Antibody Fv designs against a Desulfurococcaceae 4Fe-4S ferredoxin

Target, the 4Fe-4S ferredoxin: MYILPRLIDVNAKASILREAKRILVAGRCVESEHREILEEVAGKGGYVVLTACPEAEHVNMLGFKLAGILARGSYEEVAVLTVDGSLHCTQLHWMLEEVCKISGKCPARRHIVIYKGKPREISVEAVKASRFLYRVDKLLGSSGGAPVD

Starting Fv, with the heavy and light chains each numbered sequentially: VH: EVQLQESGPSLVKPSQTLSLTCSVTGDSDTNDSLSWIRKFPGNKLEYMGYISSRGDTYYHPSLKSRISITRDTSKNQYYLQLNSVTTEDTATYYCARFPYGYWGQGTSVTVSS VL: DIVLTQSPATLSVTPGDSVSLSCRASQSVVNLLHWYQQKSHESPRLLIKYASALLSGIPSRFSGSGSGTDFTLSINSVETEDFGMYFCQQYNDEPSTFGGGTKLEIK

The two are predicted to dock like this:
């Protein structure tokens, strides 16, 4: 059931976005599987929520669209909310970082993951490190193996 | 709880300026966007414009030459000014807080000689 | 401006009937469409956001559907408190615009 606007579909200067203070980009699996957490995070932060699914939608087009939204409005914050460990949705975190590099005036940004049923804020540094398998391997080097399910 | 209340004159003469105030309570730390909407006789609603949390304004193109939306954050008050009114500006005027879950009670304004 | 056309203009029903109200947009608004109820001498009350998301505190007999250009507000088993005006609003394009409304009245 389609009940939240999709990032790829909205007009970059839509009135709902330009009146918004804060934008939350949520993985579509968050909408379908973690609805209560999505509503809690969005409500507490006063976010307008847009959904995205890098499995169904090209992350380059999602990033270009988000950059267009940021160029057409003035926002205090852009946040990303995903299910931690999602193969495709991790790209949304990288996408936000890349959009901020391209943009001359990136708003404040937050990275939030759902891990073991709870929303958890992660640092930009963790997002950056996750792009580099060697750095992750070195961080884990003395432990013999990461905790896995 | 956010509460909004419009105030101002109920009668304005043609060619004069309509000035309305929206007073907001229960909104102690917010700089949320505030919008003005009017309802004409015959139940037609028109979105007039807003002032954002950062003070940026947007005005409906048909009103842009005559409208001004301002605010006083220290009083938590928002102001609508509509210049050079005509009888076509007779309406009930509302303020509303984004995302429009909170509306004022509305104030009826008649433009007449 | 995006024109929203609501139909019918007036809908007369008996309490207990189920009804559907139409809102059609002159171009796609995706799902960026709200539904409001306004009773006599009251302010508009937001019922549904994003075409189908029912606000907290709104009775479950209300539901919304549609996307793009065609939208429907449904009321399952109308109650006496439901009579009044219903408006749709789009906010996918500036200026945001409202439909002309549908009056729901007792038969």
């Amino acid at each position: 059931m389609y009940i939240l606007p999709r990032l790829i579909d909205v007009n970059a200067k839509a009135s709902i976005l330009r009146e918004a203070k804060r934008i939350l980009v949520a993985g579509r699996c968050v909408e379908s599987e973690h609805r209560e957490i999505l509503e809690e995070v969005a409500g507490k932060g006063g976010y307008v929520v847009l959904t995205a699914c890098p499995e169904a939608e090209h992350v380059n087009m999602l990033g270009f669209k988000l950059a267009g939204i940021l160029a057409r409005g003035s926002y205090e914050e852009v946040a990303v909310l995903t299910v931690d460990g999602s193969l495709h949705c991790t790209q949304l975190h990288w996408m936000l970082e890349e959009v901020c590099k391209i943009s001359g005036k990136c708003p404040a940004r937050r990275h939030i993951v759902i891990y073991k049923g709870k929303p958890r804020e992660i640092s930009v540094e963790a997002v950056k490190a996750s792009r580099f398998l060697y750095r992750v391997d070195k961080l884990l080097g003395s432990s013999g193996g990461a905790p896995v399910d | 709880e956010v509460q909004l209340q419009e105030s101002g004159p109920s009668l304005v003469k043609p060619s004069q300026t309509l000035s309305l105030t929206c007073s907001v309570t229960g909104d102690s730390d917010t700089n949320d966007s505030l919008s003005w909407i009017r309802k004409f006789p015959g139940n037609k609603l028109e979105y007039m414009g807003y002032i954002s949390s950062r003070g940026d304004t947007y005005y409906h193109p048909s009103l842009k030459s005559r409208i001004s939306i301002t605010r006083d954050t220290s009083k938590n008050q928002y102001y609508l000014q509509l210049n050079s009114v005509t009888t076509e500006d007779t309406a009930t005027y509302y303020c509303a807080r984004f995302p429009y879950g909170y509306w004022g009670q509305g104030t009826s304004v008649t433009v007449s000689s | 401006d995006i024109v929203l056309t609501q139909s019918p203009a007036t809908l007369s029903v008996t309490p207990g009937d189920s009804v559907s109200l139409s809102c059609r947009a002159s171009q796609s608004v995706v799902n960026l469409l709200h539904w409001y109820q306004q009773k006599s001498h009251e302010s508009p009350r937001l019922l549904i956001k994003y075409a189908s998301a029912l606000l907290s505190g709104i009775p479950s007999r209300f539901s919304g559907s549609g996307s793009g250009t065609d939208f429907t507000l449904s009321i399952n088993s109308v109650e006496t408190e439901d009579f009044g005006m219903y408006f749709c609003q789009q906010y996918n394009d500036e200026p945001s615009t409202f439909g002309g409304g549908t009056k729901l009245e007792i038969k």

All structures and outcomes here were computed rather than measured, with the effect of each mutation inferred from a prediction of the complex.

1. Heavy Y50→R appeared inconsequential for predicted binding when placed in the template, the best design so far and at this point the starting Fv. The CDR-H2 tyrosine had packed against target E19, and the arginine did the same without forming a salt bridge. Heavy Y47 lost its hydrogen bond to E19, while heavy R54 gave up some contact with target S74 and picked up target E76. A positive charge near the glutamate evidently brought no net gain, and the tyrosine stayed.

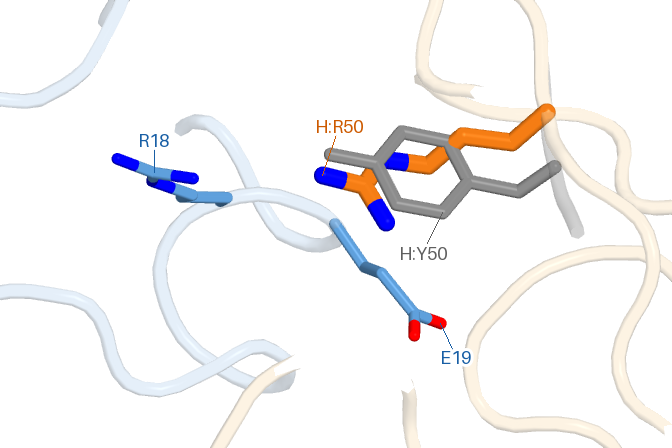
Heavy Y50→R beside target R18 and E19, with the old side chain in gray, the new one in orange and target residues in blue. The close-ups each come from a single predicted structure, whose polar contacts are dashed; only those that persist from model to model count as bonds in the text.

2. Heavy F98→I yielded a binder predicted to grip the target about as firmly as the template did. The CDR-H3 phenylalanine had lain against target I16, E19, A20 and V48, whereas the shorter isoleucine only grazed E19. Hydrogen bonds from heavy Y100 to E19 and from the light Y91 backbone to target S15 also disappeared. In exchange, heavy D29 formed a salt bridge with target R22 and heavy Y50 hydrogen-bonded to target R18. These gains may have offset the losses, but the mutation was not kept.

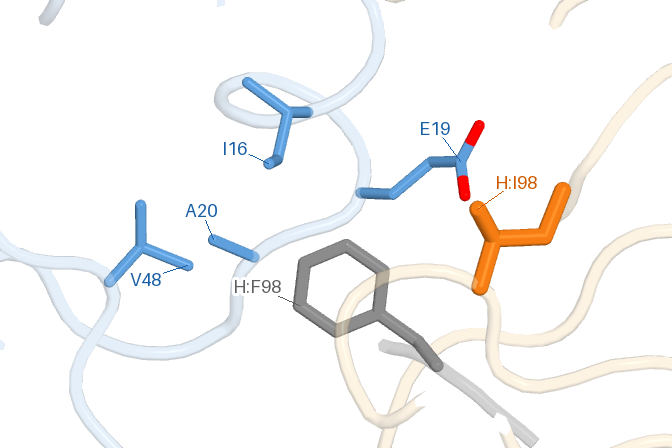
Heavy F98→I with target I16, E19, A20 and V48.

3. The binder was changed by heavy S35→Y, and what followed was a severe impairment of predicted binding. The serine, in CDR-H1, had donated a hydrogen bond to target E19. With tyrosine there, the complex could not be modelled with confidence, so no new contacts could be read. Tyrosine also carries a hydroxyl, but at the far end of a large ring, and there was probably no room for it where serine had reached the glutamate.

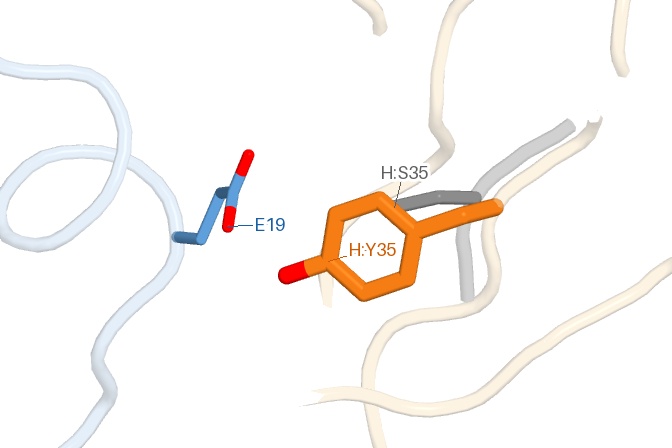
Heavy S35→Y with target E19.

4. With light N31→W in place, the binder was expected to bind the target far worse. The CDR-L1 asparagine had only brushed target I3, L4 and P5, and the tryptophan design had no reliable placement on the target. A large aromatic might seem suited to that hydrophobic stretch, but sparse contact need not mean spare room. Crowding was one possible cause, though the contacts could not establish it.

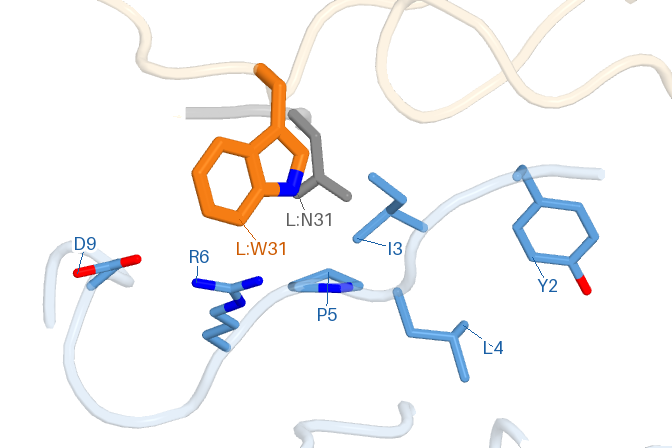
Light N31→W with target Y2, I3, L4, P5, R6 and D9.

5. Light E94→H proved strongly unfavorable to predicted binding. In the template this CDR-L3 glutamate rested against target S15 and R18 and formed a salt bridge with the arginine. The histidine design gave no trustworthy binding arrangement. Histidine is mostly uncharged at neutral pH and cannot pair with arginine as a carboxylate does, so loss of the salt bridge was the likeliest explanation, although the change of shape may also have mattered.

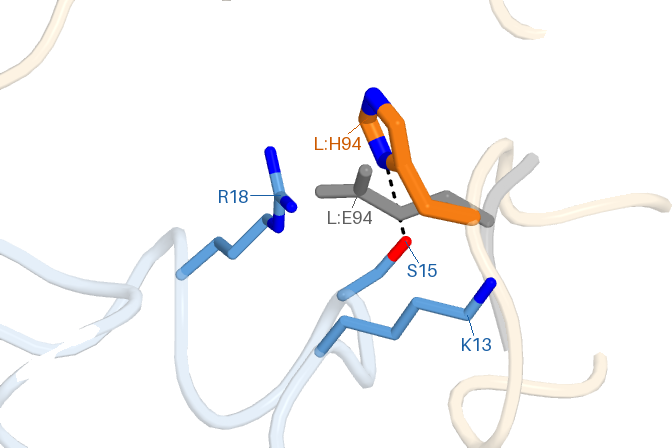
Light E94→H with target K13, S15 and R18.

6. Heavy Y100→F produced a binder with a weaker predicted hold on the target than the template had. The CDR-H3 tyrosine had both packed on target E19 and hydrogen-bonded to it, while phenylalanine made only glancing contact. A backbone hydrogen bond to target S15 also passed from light Y91 to light D93. Since the mutation removed only a hydroxyl, that group probably helped satisfy the glutamate. Design 2 had lost the same bond to E19 at no net cost, but it had gained other contacts.

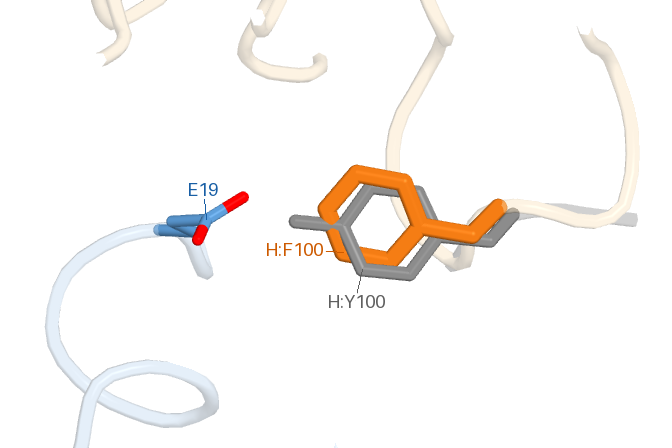
Heavy Y100→F with target E19.

7. Heavy N31→E had no net effect on modelled binding. Both the asparagine and the glutamate at this CDR-H1 position sat at the margin of contact with target K21, and no salt bridge formed. The only other change was that heavy S33 stopped packing on target E19. Placing an opposite charge in the neighborhood of the lysine was apparently not enough, and the template was retained.

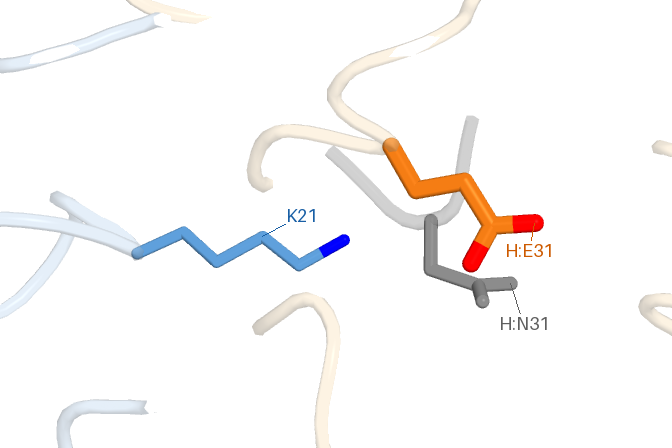
Heavy N31→E with target K21.

8. Carrying heavy Y50→D, the binder was predicted to bind worse. The aspartate formed a salt bridge with target R18, but it also put a negative charge close to target E19, where the tyrosine had packed. Heavy Y58 gained contact with R18, and heavy S33 lost its packing on E19. Tyrosine and arginine had performed alike here, and both were long enough to pack on the glutamate without repelling it. Repulsion and lost packing therefore seemed to outweigh the new salt bridge.

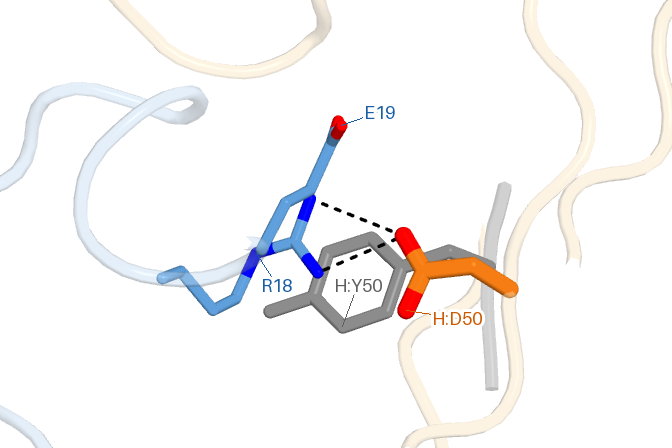
Heavy Y50→D with target R18 and E19.

9. Heavy R54→L, placed in the template, was favorable to predicted binding. The CDR-H2 arginine had hydrogen-bonded to the side chain and backbone of target S74 and packed on S74 and Y75. Leucine gave up those hydrogen bonds but lay against a wider patch, comprising target K21, S74, Y75 and E76. Heavy S52 also came against K21 and heavy D56 formed a salt bridge with it, while heavy S33 lost its packing on target E19. Removing a positive charge may have let the loop settle nearer the lysine, with leucine covering the nonpolar parts of the patch. This design became the template.

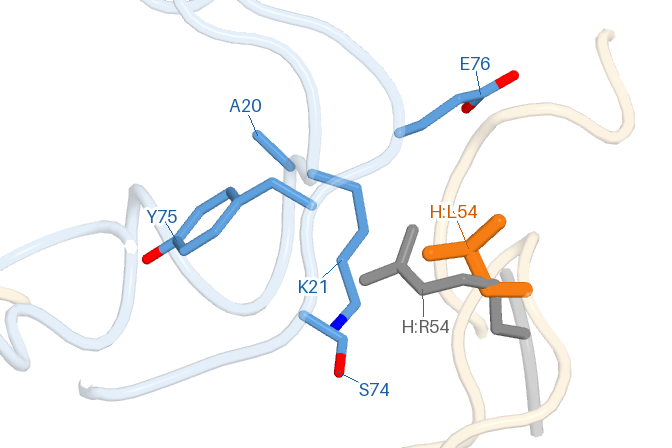
Heavy R54→L with target A20, K21, S74, Y75 and E76.

10. Heavy S52→K gave a binder computed to grip the target more firmly than the new template. The serine had simply rested on target K21. The lysine reached along target R18 and E19 and hydrogen-bonded to the backbone of target R18, A20 and S74. R18 lies near the end of a helix, where carbonyl oxygens tend to lack partners, so an ammonium group on a long side chain was probably a good match.

Contacts shifted nearby as well. Heavy L54 left K21 and heavy D56 lost its salt bridge there. In CDR-H1, heavy D29 gained a backbone hydrogen bond to K21 and a salt bridge with target R22, and heavy T30 met target G46. The mutation was carried forward alongside heavy L54.

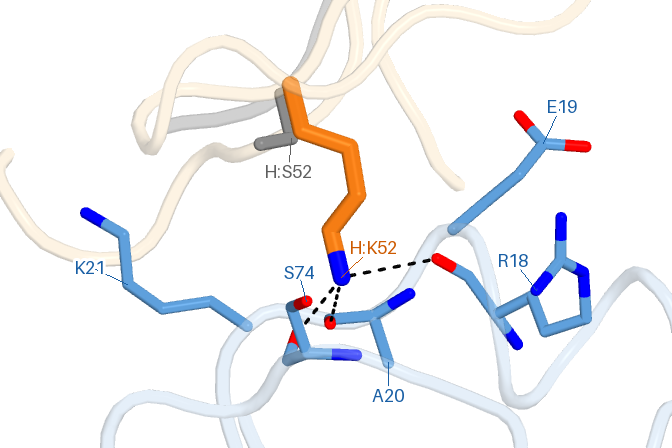
Heavy S52→K with target R18, E19, A20, K21 and S74.

11. The mutation heavy S33→E led to a large drop in predicted binding. In the current template, this CDR-H1 serine hydrogen-bonded to target E19 and packed against it. Glutamate replaced that donor with a like charge close to E19. The neighboring residues also let go: heavy N31 and D32 lost their hydrogen bonds to target K21, and D32 no longer packed on target A20. As in design 8, an acid beside E19 was costly, and here repulsion and added bulk may together have displaced the loop.

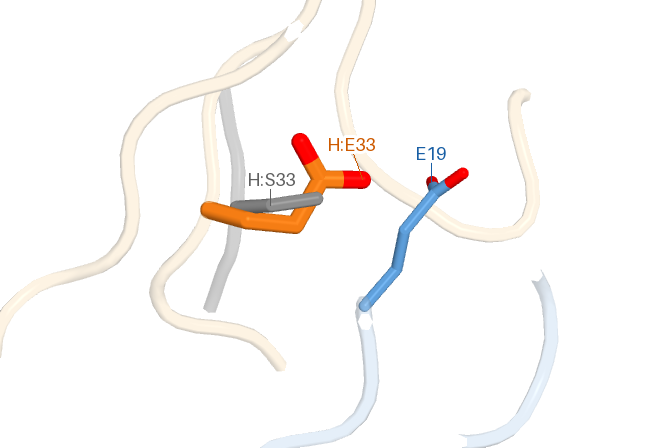
Heavy S33→E with target E19.

12. With heavy L54→M, the binder was expected to bind about as well as the template. Leucine had packed on target S74 and E76, whereas methionine hardly reached E76. Heavy D32 also lost its packing on target A20 and its hydrogen bond to the backbone of target K21. The contacts did not explain why these losses cost so little. Taken with design 9, the result suggested that an uncharged, hydrophobic side chain mattered more here than its exact shape. Leucine was retained.

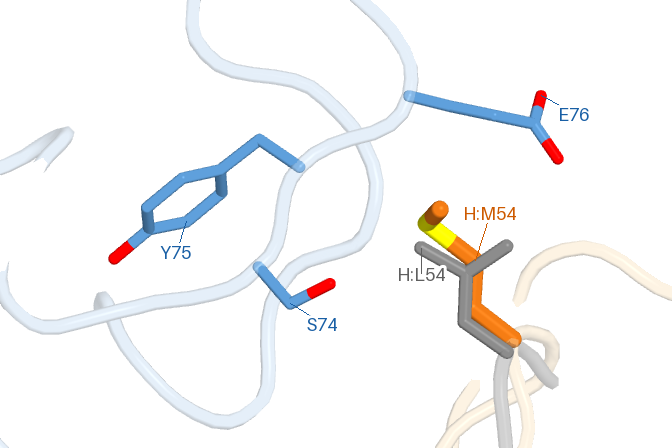
Heavy L54→M with target S74, Y75 and E76.

13. Heavy S33→N turned out unfavorable to modelled binding. The asparagine hydrogen-bonded to the backbone of target E19, in place of the serine's bond and packing with that residue. Heavy Y47 gained packing on E19, but CDR-H1 loosened, with heavy D29 losing its backbone hydrogen bond to target K21, heavy T30 leaving target G46 and heavy D32 leaving target A20. Both larger replacements at this position had disturbed the loop, which pointed to a need for a small residue. The milder penalty for asparagine was consistent with its shorter, uncharged side chain.

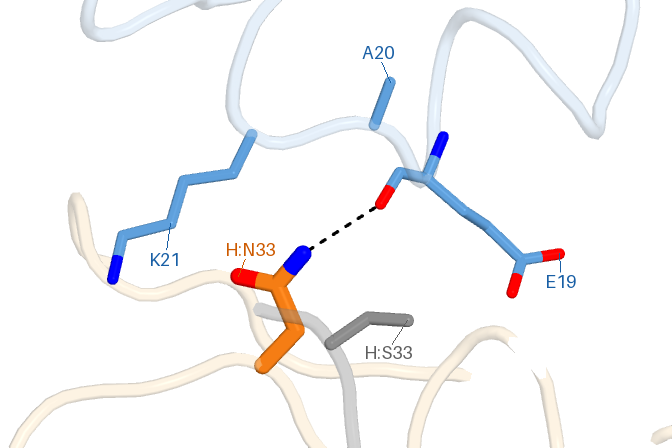
Heavy S33→N with target E19, A20 and K21.

14. Light Y91→Q yielded a binder whose predicted grip on the target was firmer than the template's. The CDR-L3 tyrosine had hydrogen-bonded through its backbone to target S15 and I16 and had packed on I16. Glutamine preserved all of this and added a hydrogen bond to target E19, with no contacts gained or lost elsewhere. The ring was thus dispensable, and the improvement most likely came from a flexible amide supplying another neutral donor to the glutamate. This design became the template.

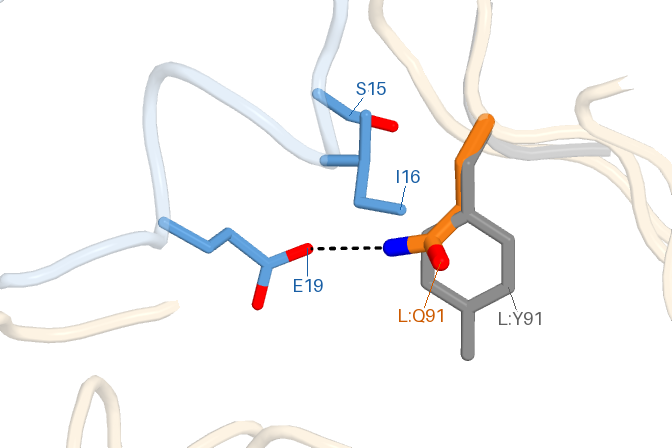
Light Y91→Q with target S15, I16 and E19.

15. The binder was changed by light Q90→V, and predicted binding was impaired. Neither side chain made more than slight contact with target S15, so the effect was probably indirect. Light L32 lost its packing on target V10 and light N92 lost its hydrogen bond to the backbone of target N11, although light D93 gained a backbone hydrogen bond to S15. Glutamine at this position commonly supports the shape of CDR-L3 through internal hydrogen bonds, which valine's side chain cannot make. The glutamine was kept.

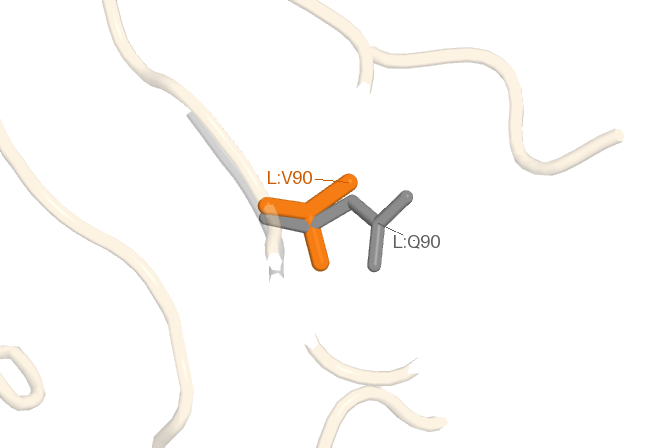
Light Q90→V, with no target residue close enough to be drawn.

The best design overall was design 14, which carried heavy S52→K + heavy R54→L + light Y91→Q. It was predicted to bind far better than the starting Fv, and its interface was modelled with confidence.

Final sequence: VH: EVQLQESGPSLVKPSQTLSLTCSVTGDSDTNDSLSWIRKFPGNKLEYMGYIKSLGDTYYHPSLKSRISITRDTSKNQYYLQLNSVTTEDTATYYCARFPYGYWGQGTSVTVSS VL: DIVLTQSPATLSVTPGDSVSLSCRASQSVVNLLHWYQQKSHESPRLLIKYASALLSGIPSRFSGSGSGTDFTLSINSVETEDFGMYFCQQQNDEPSTFGGGTKLEIK

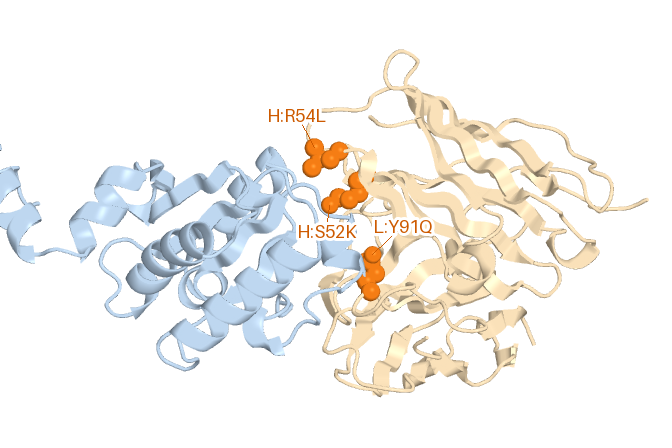
The whole final complex, with the target in pale blue, the binder in pale orange and the side chains that differ from the start as orange spheres.

The predictions favored a binder built around target E19, surrounding it with neutral hydrogen-bond donors: small serines at heavy 33 and 35, tyrosines at heavy 47 and 100, and glutamine at light 91. They also favored an acid at light 94 to pair with target R18, and lysine at heavy 52 to reach the backbone of target R18, A20 and S74. Heavy 54, beside target S74 to E76, did best with leucine or methionine. Heavy F98, light L32 and light Y50 covered the nonpolar surface around target I16, although heavy 98 tolerated isoleucine, and the roles of the two light residues were not tested by mutation.

The changes to avoid, according to the same predictions, were acids near target E19 at heavy 33 or 50, larger side chains at heavy 33 or 35, and removal of the heavy Y100 hydroxyl or the light E94 carboxylate. Tryptophan at light 31 and valine at light 90 were also disfavored, even though the residues they replaced had made little direct contact with the target.